# Mutating an antibody Fv against a DUF2249 protein

The target was a DUF2249 domain-containing protein from Gammaproteobacteria.

Target sequence: MELRLDVRELEPPVPLERILETLEELPSDDWLKVRHSREPYPLYSLLREMGFDWSTKWQNSECIILIWHAGSPPPGDSGRRL

Starting Fv, numbered sequentially along each chain: VH: QVQLQESGPGLVKPSETLSLTCTVSGFTMGSSTPHWVRQAPGKGLEWLGVIFNPRRTLYNTPFTSRLTISVDTSKNQFSLKLSSVTAADTAVYYCARDDDFDFAHWGQGTLVTVSS VL: EIVLTQSPDFQSVTPKEKVTITCRASQSVDDAVHWYQQKPDQSPKLLIKHASEKASGIPSRFSGSGSGTDFTLTINSLEAEDAATYYCQQTFTLPYTFGQGTKLEIK

In silico complex, binder last:
Amino acid sequence: MELRLDVRELEPPVPLERILETLEELPSDDWLKVRHSREPYPLYSLLREMGFDWSTKWQNSECIILIWHAGSPPPGDSGRRL
Amino acid sequence: QVQLQESGPGLVKPSETLSLTCTVSGFTMGSSTPHWVRQAPGKGLEWLGVIFNPRRTLYNTPFTSRLTISVDTSKNQFSLKLSSVTAADTAVYYCARDDDFDFAHWGQGTLVTVSS
Amino acid sequence: EIVLTQSPDFQSVTPKEKVTITCRASQSVDDAVHWYQQKPDQSPKLLIKHASEKASGIPSRFSGSGSGTDFTLTINSLEAEDAATYYCQQTFTLPYTFGQGTKLEIK
């Protein structure tokens, strides 16, 4: 199942806090979709250390980051596992 | 207002454990990203480690066997313990909060001297 | 681990002059570099975040630039109160690291 989080209009440190809170409880079969106003490059080192994989793309001037447990299949483009 | 304040003994004997507490206000502990940073007298800044939640801590490589960072959310406190200290651990110890991977908020620092 | 090398280590500077401090990373850190000012017996103070964004309340004479491996802190028209030690920090990857510092003194 896709969990969705939009942090584009939130002030620091709230974007990071919301992402970490959601990942703490993320079930192994689910993934998190984050909508961000900019690409948070430093987040990726944390994700790796926490046992997550991710993929980032830009759509309509917004940064979209999909985050899932490392070792699980990546989510598909339509929000379904392939 | 975000505030952080370090506290603990100013003097620790060699081979013993250095123990410090950071008391925070103006934000809720739990999912916050508090870090410990130190600075030896006349030297530069050294990042020690971070705690993301009670189950996840990351330590700088030289400290992985000696450092313990923990949090007590009921007291709005997070703690540092550094075991087997030597004179090389004499430093000002800071706690800091990560906002967007930058440290916008620092405590005032507390000097710990390791001496017989 | 990413090493940050600052230049110069020390500089004695006349008020009103332009000061440039560089920070070079041992590998690319994109824009994840931050600059701090530290005066004697004080905590570090955030000046510039993400290479070029001024922190809240920082005077317009401070600016930052760079990406990848080469970063610059600039003080346009130095003030006497800017005498301090300046540090760059990378947060691109763990462990986070700081440069060795640059001490500025007023002539």

All structures and binding effects here came from computation, not measurement.

## Heavy D99→Y

Heavy D99, in CDR-H3, rested against P13 in a target loop. Introduced into this binder, D99→Y was a neutral change for predicted binding, so the starting design remained the reference, the best design so far.

The tyrosine covered target P12 and P13 and hydrogen-bonded to E11 and the P12 backbone. However, heavy F101 traded target L43 and L46 for P40, which may have offset the gains.

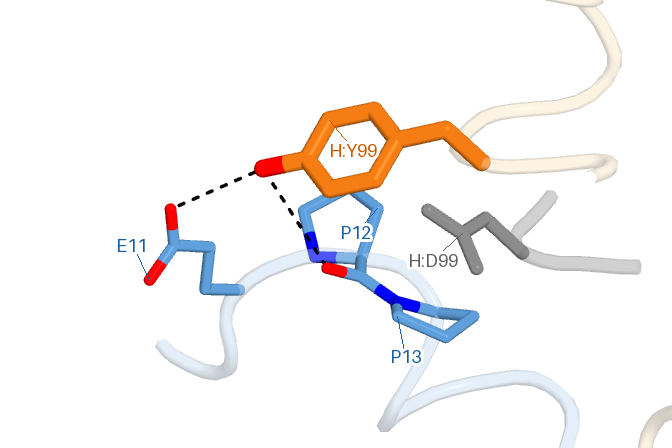
Heavy D99→Y beside target E11, P12 and P13, with the old side chain gray, the new one orange and the target blue. Throughout, dashed lines are the polar contacts of just the one model drawn; the description keeps to bonds found in a majority of the models.

## Light D30→V

Light D30, in CDR-L1, lay against Y41 on a target helix. The computed call on D30→V: better, making this mutant the reference.

Valine touched the same tyrosine. A nonpolar side chain probably suited the aromatic ring better than a carboxylate, which is costly to shield from water.

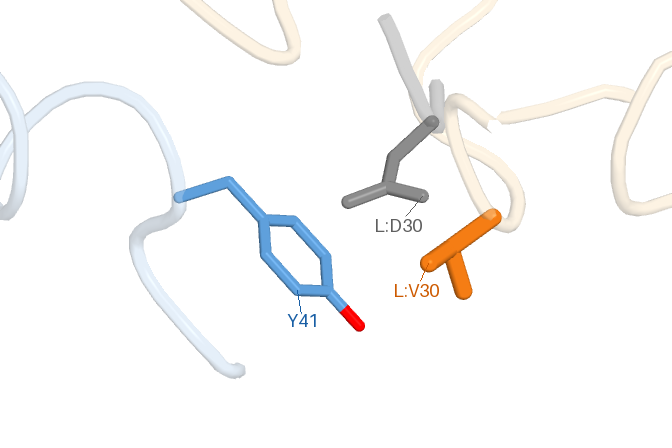
Light D30→V beside target Y41.

## Heavy R97→Y + light H50→E

Heavy R97 in CDR-H3 touched target P13 and hydrogen-bonded to the P12 backbone, while light H50 in CDR-L2 met target R38. The predicted outcome for target engagement was a large loss, and the pair was dropped.

The mutant could not be placed reliably on the target. Losing the arginine's hydrogen bond may have mattered, but neither mutation was tested alone.

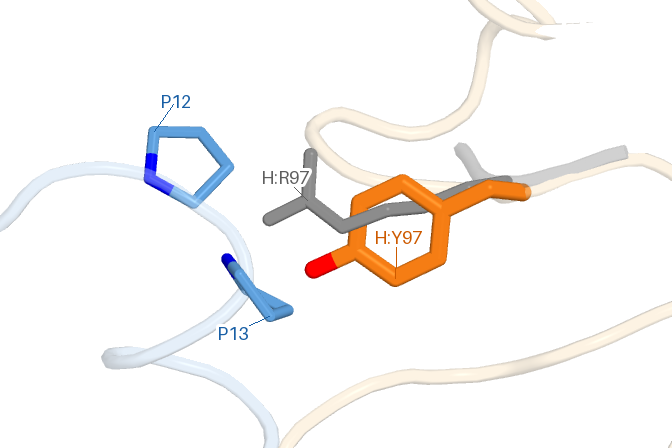
Heavy R97→Y with target P12 and P13.

## Heavy F52→Y + heavy D100→W

Heavy F52 in CDR-H2 contacted target L46, and heavy D100 in CDR-H3 formed a salt bridge with target R38. What this mutant did to modelled binding was reduce it, so the reference stood.

The tyrosine reached target L20 and L46, and the tryptophan spread across P12, P15, L16, H36 and P40. The salt bridge disappeared, as did light T93's hydrogen bond to target S45. The added surface possibly failed to repay the lost charge pairing.

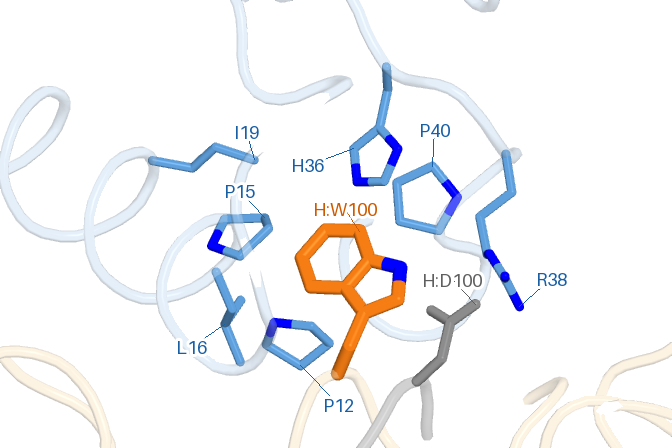
Heavy D100→W among target P12, L16, H36, R38 and P40.

## Heavy D99→P + heavy D100→G

Heavy D99 only grazed target P12 and P13, while heavy D100 paired with target R38. Predicted binding after the double mutation was much weaker, and it was discarded.

No dependable bound structure emerged. Besides removing the salt bridge, putting rigid proline next to flexible glycine could have reshaped CDR-H3.

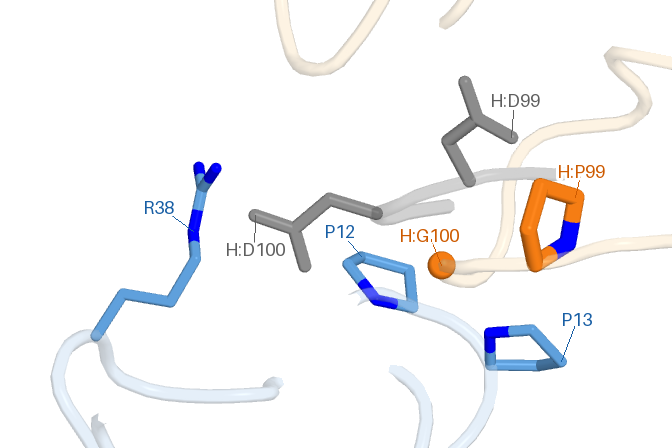
Heavy D99→P + D100→G with target P12, P13 and R38.

## Light T91→P + light F92→I

In CDR-L3, light T91 skimmed target P42 and light F92 leaned on target Y41. Introduced together, these mutations were about neutral for computed binding and were not kept.

Proline settled against P42, while isoleucine retained Y41 and made a backbone hydrogen bond to target S45. Light T93 lost its own bond to S45, suggesting an even trade.

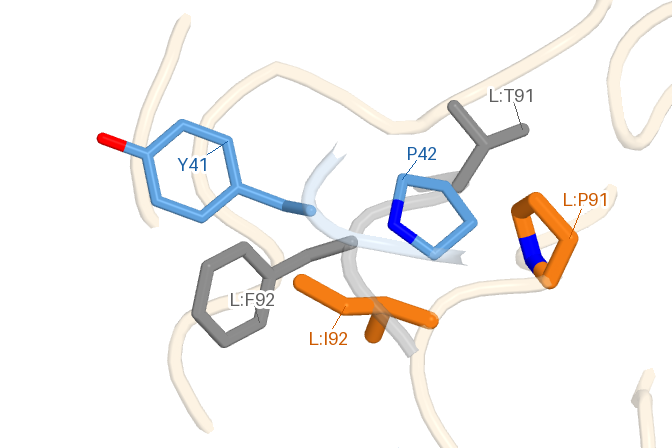
Light T91→P + F92→I beside target Y41 and P42.

## Heavy N53→S + heavy D99→Y

Heavy N53 in CDR-H2 touched target E24, and heavy D99 had marginal contact with target P12 and P13. The predicted call: better, and both mutations entered the reference.

Tyrosine lay against both prolines, whose rings often pair well with aromatics, while serine just brushed target L20. D99→Y alone had been neutral in the starting design, so the gain may have depended on the serine, the combination or the changed background.

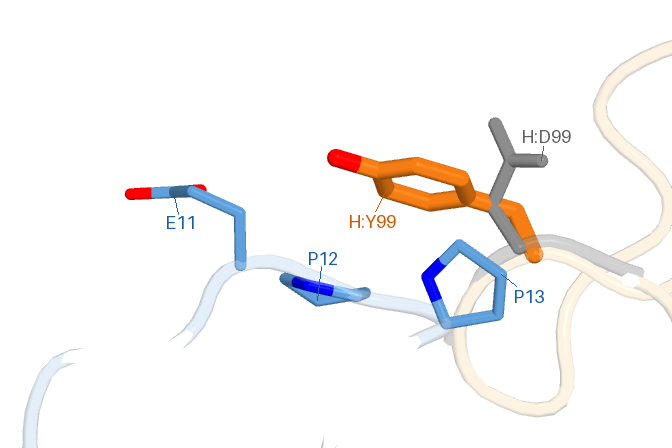
Heavy D99→Y near target E11, P12 and P13, with the old binder laid onto the new pose.

## Heavy F52→L + heavy A104→D

Heavy F52 by now contacted target L20, L46 and M50, whereas heavy A104 in CDR-H3 had no stable target partner. The modelled outcome for engagement was an improvement, and both were carried forward.

Leucine retained only M50, and the aspartate stayed off the target. The contacts did not explain the gain or show which mutation supplied it.

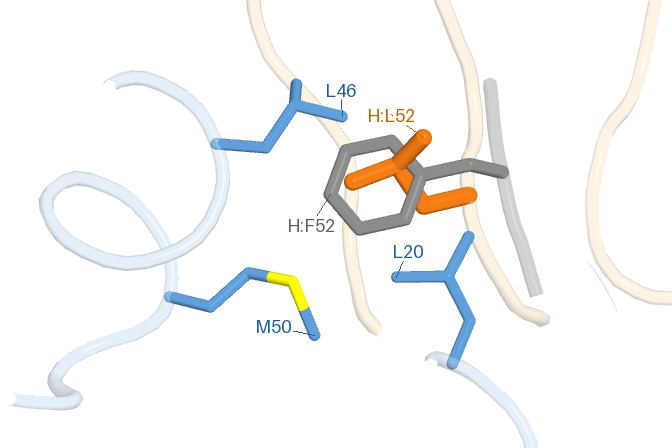
Heavy F52→L beside target L20, L46 and M50.

## Heavy S31→H + light T93→Y

Heavy S31 in CDR-H1 hydrogen-bonded to the target E17 backbone, and light T93 in CDR-L3 to target S45. Relative to the reference, this mutant reduced predicted binding and was set aside.

Histidine found no lasting contact, and tyrosine hardly reached S45. The backbone hydrogen bond to S45 also moved from light L94 to light F92. Larger rings may have fitted poorly where small hydroxyl groups had served.

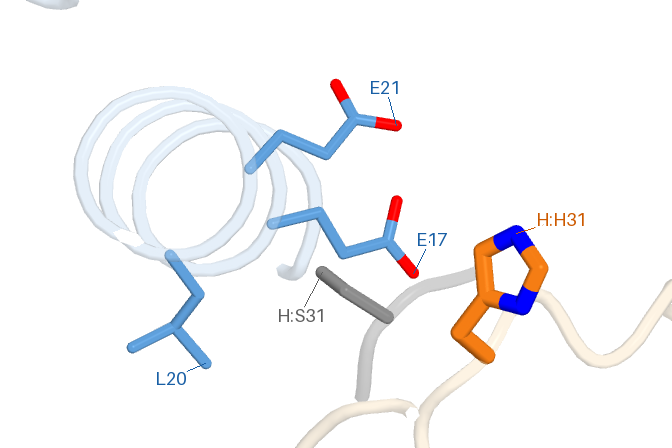
Heavy S31→H near target E17, L20 and E21.

## Heavy L58→S

Heavy L58 in CDR-H2 lay along target E49. Computed binding after L58→S was weaker, so leucine stayed.

Serine lost that contact and the pose shifted. Heavy L52 and R56 let go of target M50, and heavy S53 of target E24, although new contacts formed with target E17 and L46. Leucine's bulk probably helped seat CDR-H2 against the helix.

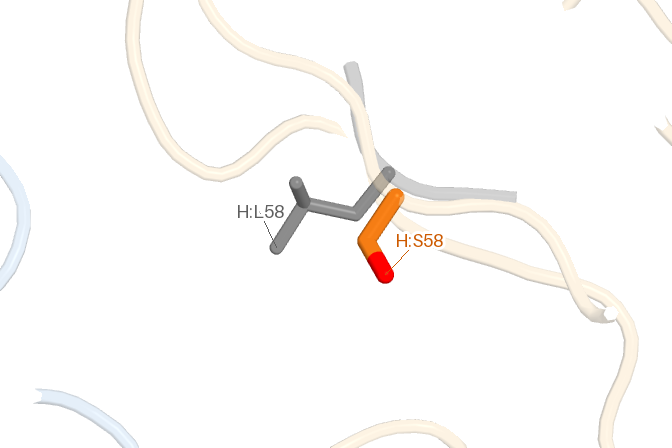
Heavy L58→S, with the old binder laid onto the new pose and no target residue close enough to draw.

## Light V33→L + light F92→Y

Light V33 in CDR-L1 made no persistent target contact, while light F92 met target Y41. In this binder, the pair was roughly neutral for expected binding, leaving the reference unchanged.

Leucine remained off the interface, and tyrosine preserved the Y41 contact, as might be expected of conservative swaps. A salt bridge between heavy R56 and target E24 vanished without evident net cost.

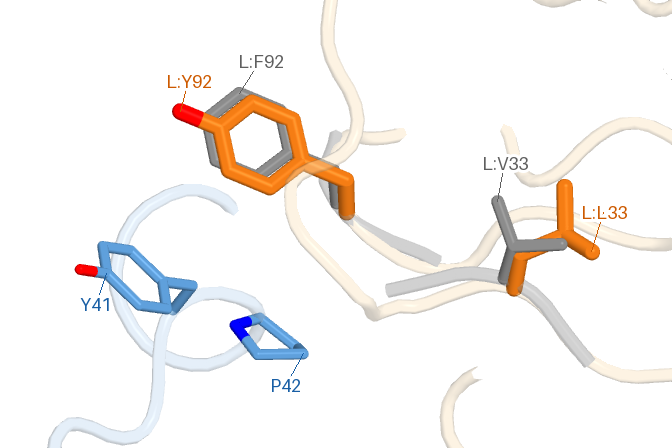
Light V33→L + F92→Y with target Y41 and P42.

## Heavy S32→Y

Heavy S32 in CDR-H1 made only glancing contact with target E17. The modelled call on S32→Y: better, and it joined the reference.

Tyrosine reached target L16 and L20, and heavy L52 picked up target L46. The ring likely covered a hydrophobic stretch of helix that serine was too short to reach.

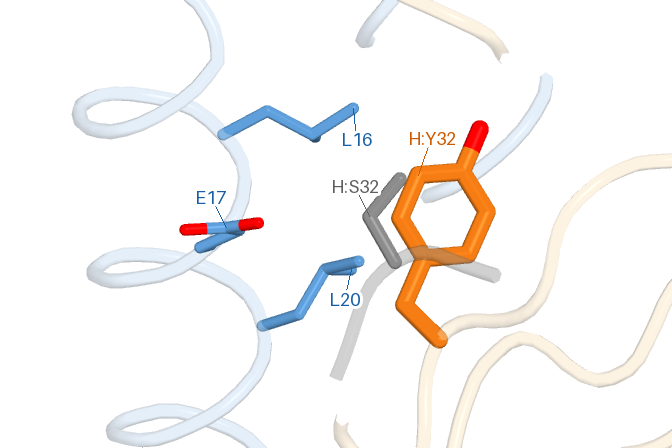
Heavy S32→Y beside target L16, E17 and L20.

## Light Y96→F

Light Y96 in CDR-L3 lightly brushed target L46. The predicted outcome of Y96→F for engagement was a large loss, so tyrosine was retained.

Phenylalanine had no consistent target contact, but so small a contact change did not explain the drop. The missing hydroxyl may have supported the antibody's own loops or chain pairing.

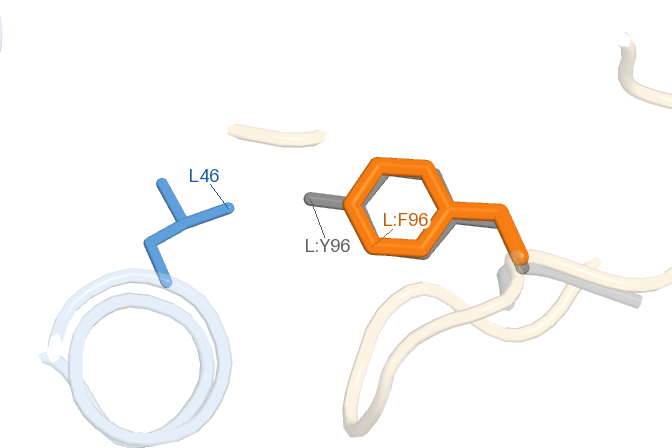
Light Y96→F near target L46.

## Heavy L58→Y + heavy D100→F

Heavy L58 touched target E49, while heavy D100 met target P12 and bridged to R38. What this mutant did to computed binding was reduce it sharply, and it was rejected.

Its position on the target was too uncertain to assign contacts. Phenylalanine could not have kept the salt bridge, though replacing the leucine may also have hurt.

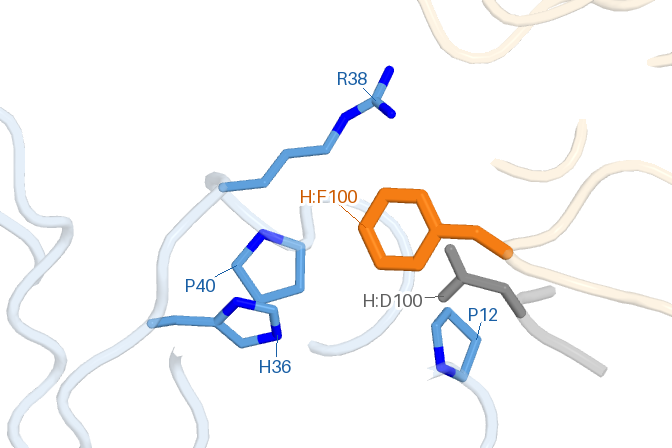
Heavy D100→F with target P12, H36, R38 and P40.

## Light T91→S + light Y96→F

Light T91 and Y96 had faint contacts with target P42 and L46, respectively. Modelled binding after these mutations was far weaker, and neither was kept.

Serine still grazed P42, and phenylalanine now rested on it. Heavy Y32, L52 and F101 lost target L20, M50 and L43, respectively, despite gains elsewhere. Given its effect alone, Y96→F was the likely cause.

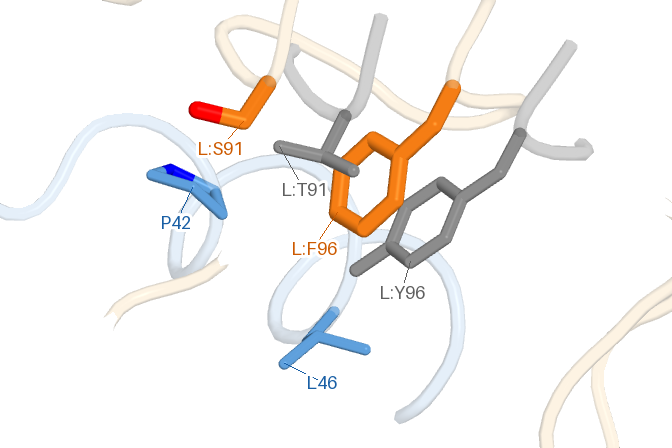
Light T91→S + Y96→F near target P42 and L46.

## Heavy L58→H + light A32→D

Heavy L58 contacted target E49, and light A32 in CDR-L1 sat at the edge of target P42. Introduced into the reference, this pair was a major setback for predicted binding and went no further.

No trustworthy complex was obtained. A charge beside target Y41 and P42 may have been unfavorable, echoing light position 30, but the loss of heavy L58 confounded that reading.

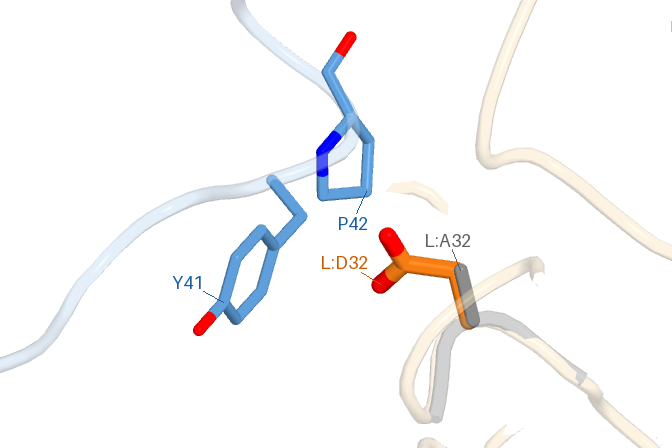
Light A32→D near target Y41 and P42, with the mutant laid onto the earlier design's pose.

## Light F92→H

Light F92 still lay against target Y41. The computed call on F92→H: essentially no difference, so the reference stood.

Histidine only skimmed target Y41, P42 and S45, and light T93 lost its hydrogen bond to S45. Apparently neither that bond nor the phenyl ring was essential.

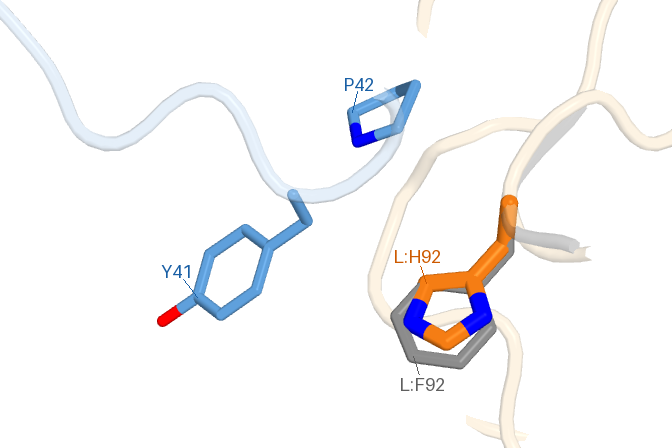
Light F92→H beside target Y41 and P42.

## The resulting design and the target's preferences

The best design combined heavy S32→Y + F52→L + N53→S + D99→Y + A104→D with light D30→V. It was predicted to bind far better than the start, with a confidently modelled interface.

Final sequence: VH: QVQLQESGPGLVKPSETLSLTCTVSGFTMGSYTPHWVRQAPGKGLEWLGVILSPRRTLYNTPFTSRLTISVDTSKNQFSLKLSSVTAADTAVYYCARDYDFDFDHWGQGTLVTVSS VL: EIVLTQSPDFQSVTPKEKVTITCRASQSVVDAVHWYQQKPDQSPKLLIKHASEKASGIPSRFSGSGSGTDFTLTINSLEAEDAATYYCQQTFTLPYTFGQGTKLEIK

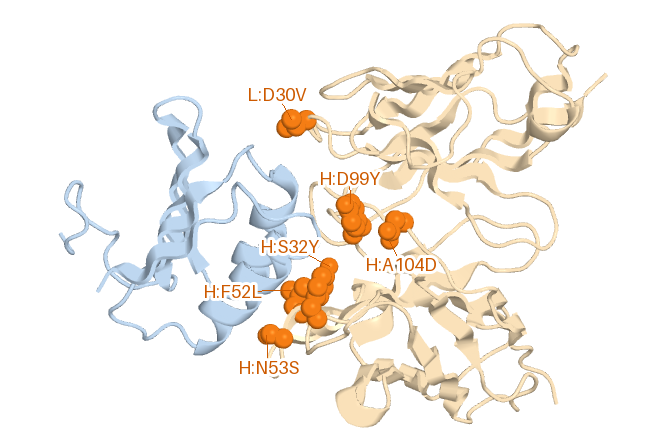
The final complex, with the target pale blue, the binder pale orange and side chains that differ from the start as orange spheres.

The predictions favored hydrophobic coverage of the target's helices. The clearest gains were an aromatic at heavy 32 against target L16 and L20, and a small nonpolar residue at light 30 against target Y41. Heavy F101, never mutated, covered target L16, P42, L43 and L46. Leucines at heavy 52, heavy 58 and light 94 together covered target L46, E49 and M50, while heavy Y99 met the target's loop prolines.

Polar contacts complemented that surface: heavy D100 with target R38, heavy S53 and R55 with target E24, and light T93 and the L94 backbone with target S45. Every mutant lacking the acid at heavy 100 fared worse, although each carried a second mutation.

Light 92 tolerated varied side chains. Elsewhere, the predictions favored keeping heavy D100 and L58, probably avoiding acids beside target Y41 and P42, and preserving the hydroxyl of light Y96, however little that residue touched the target.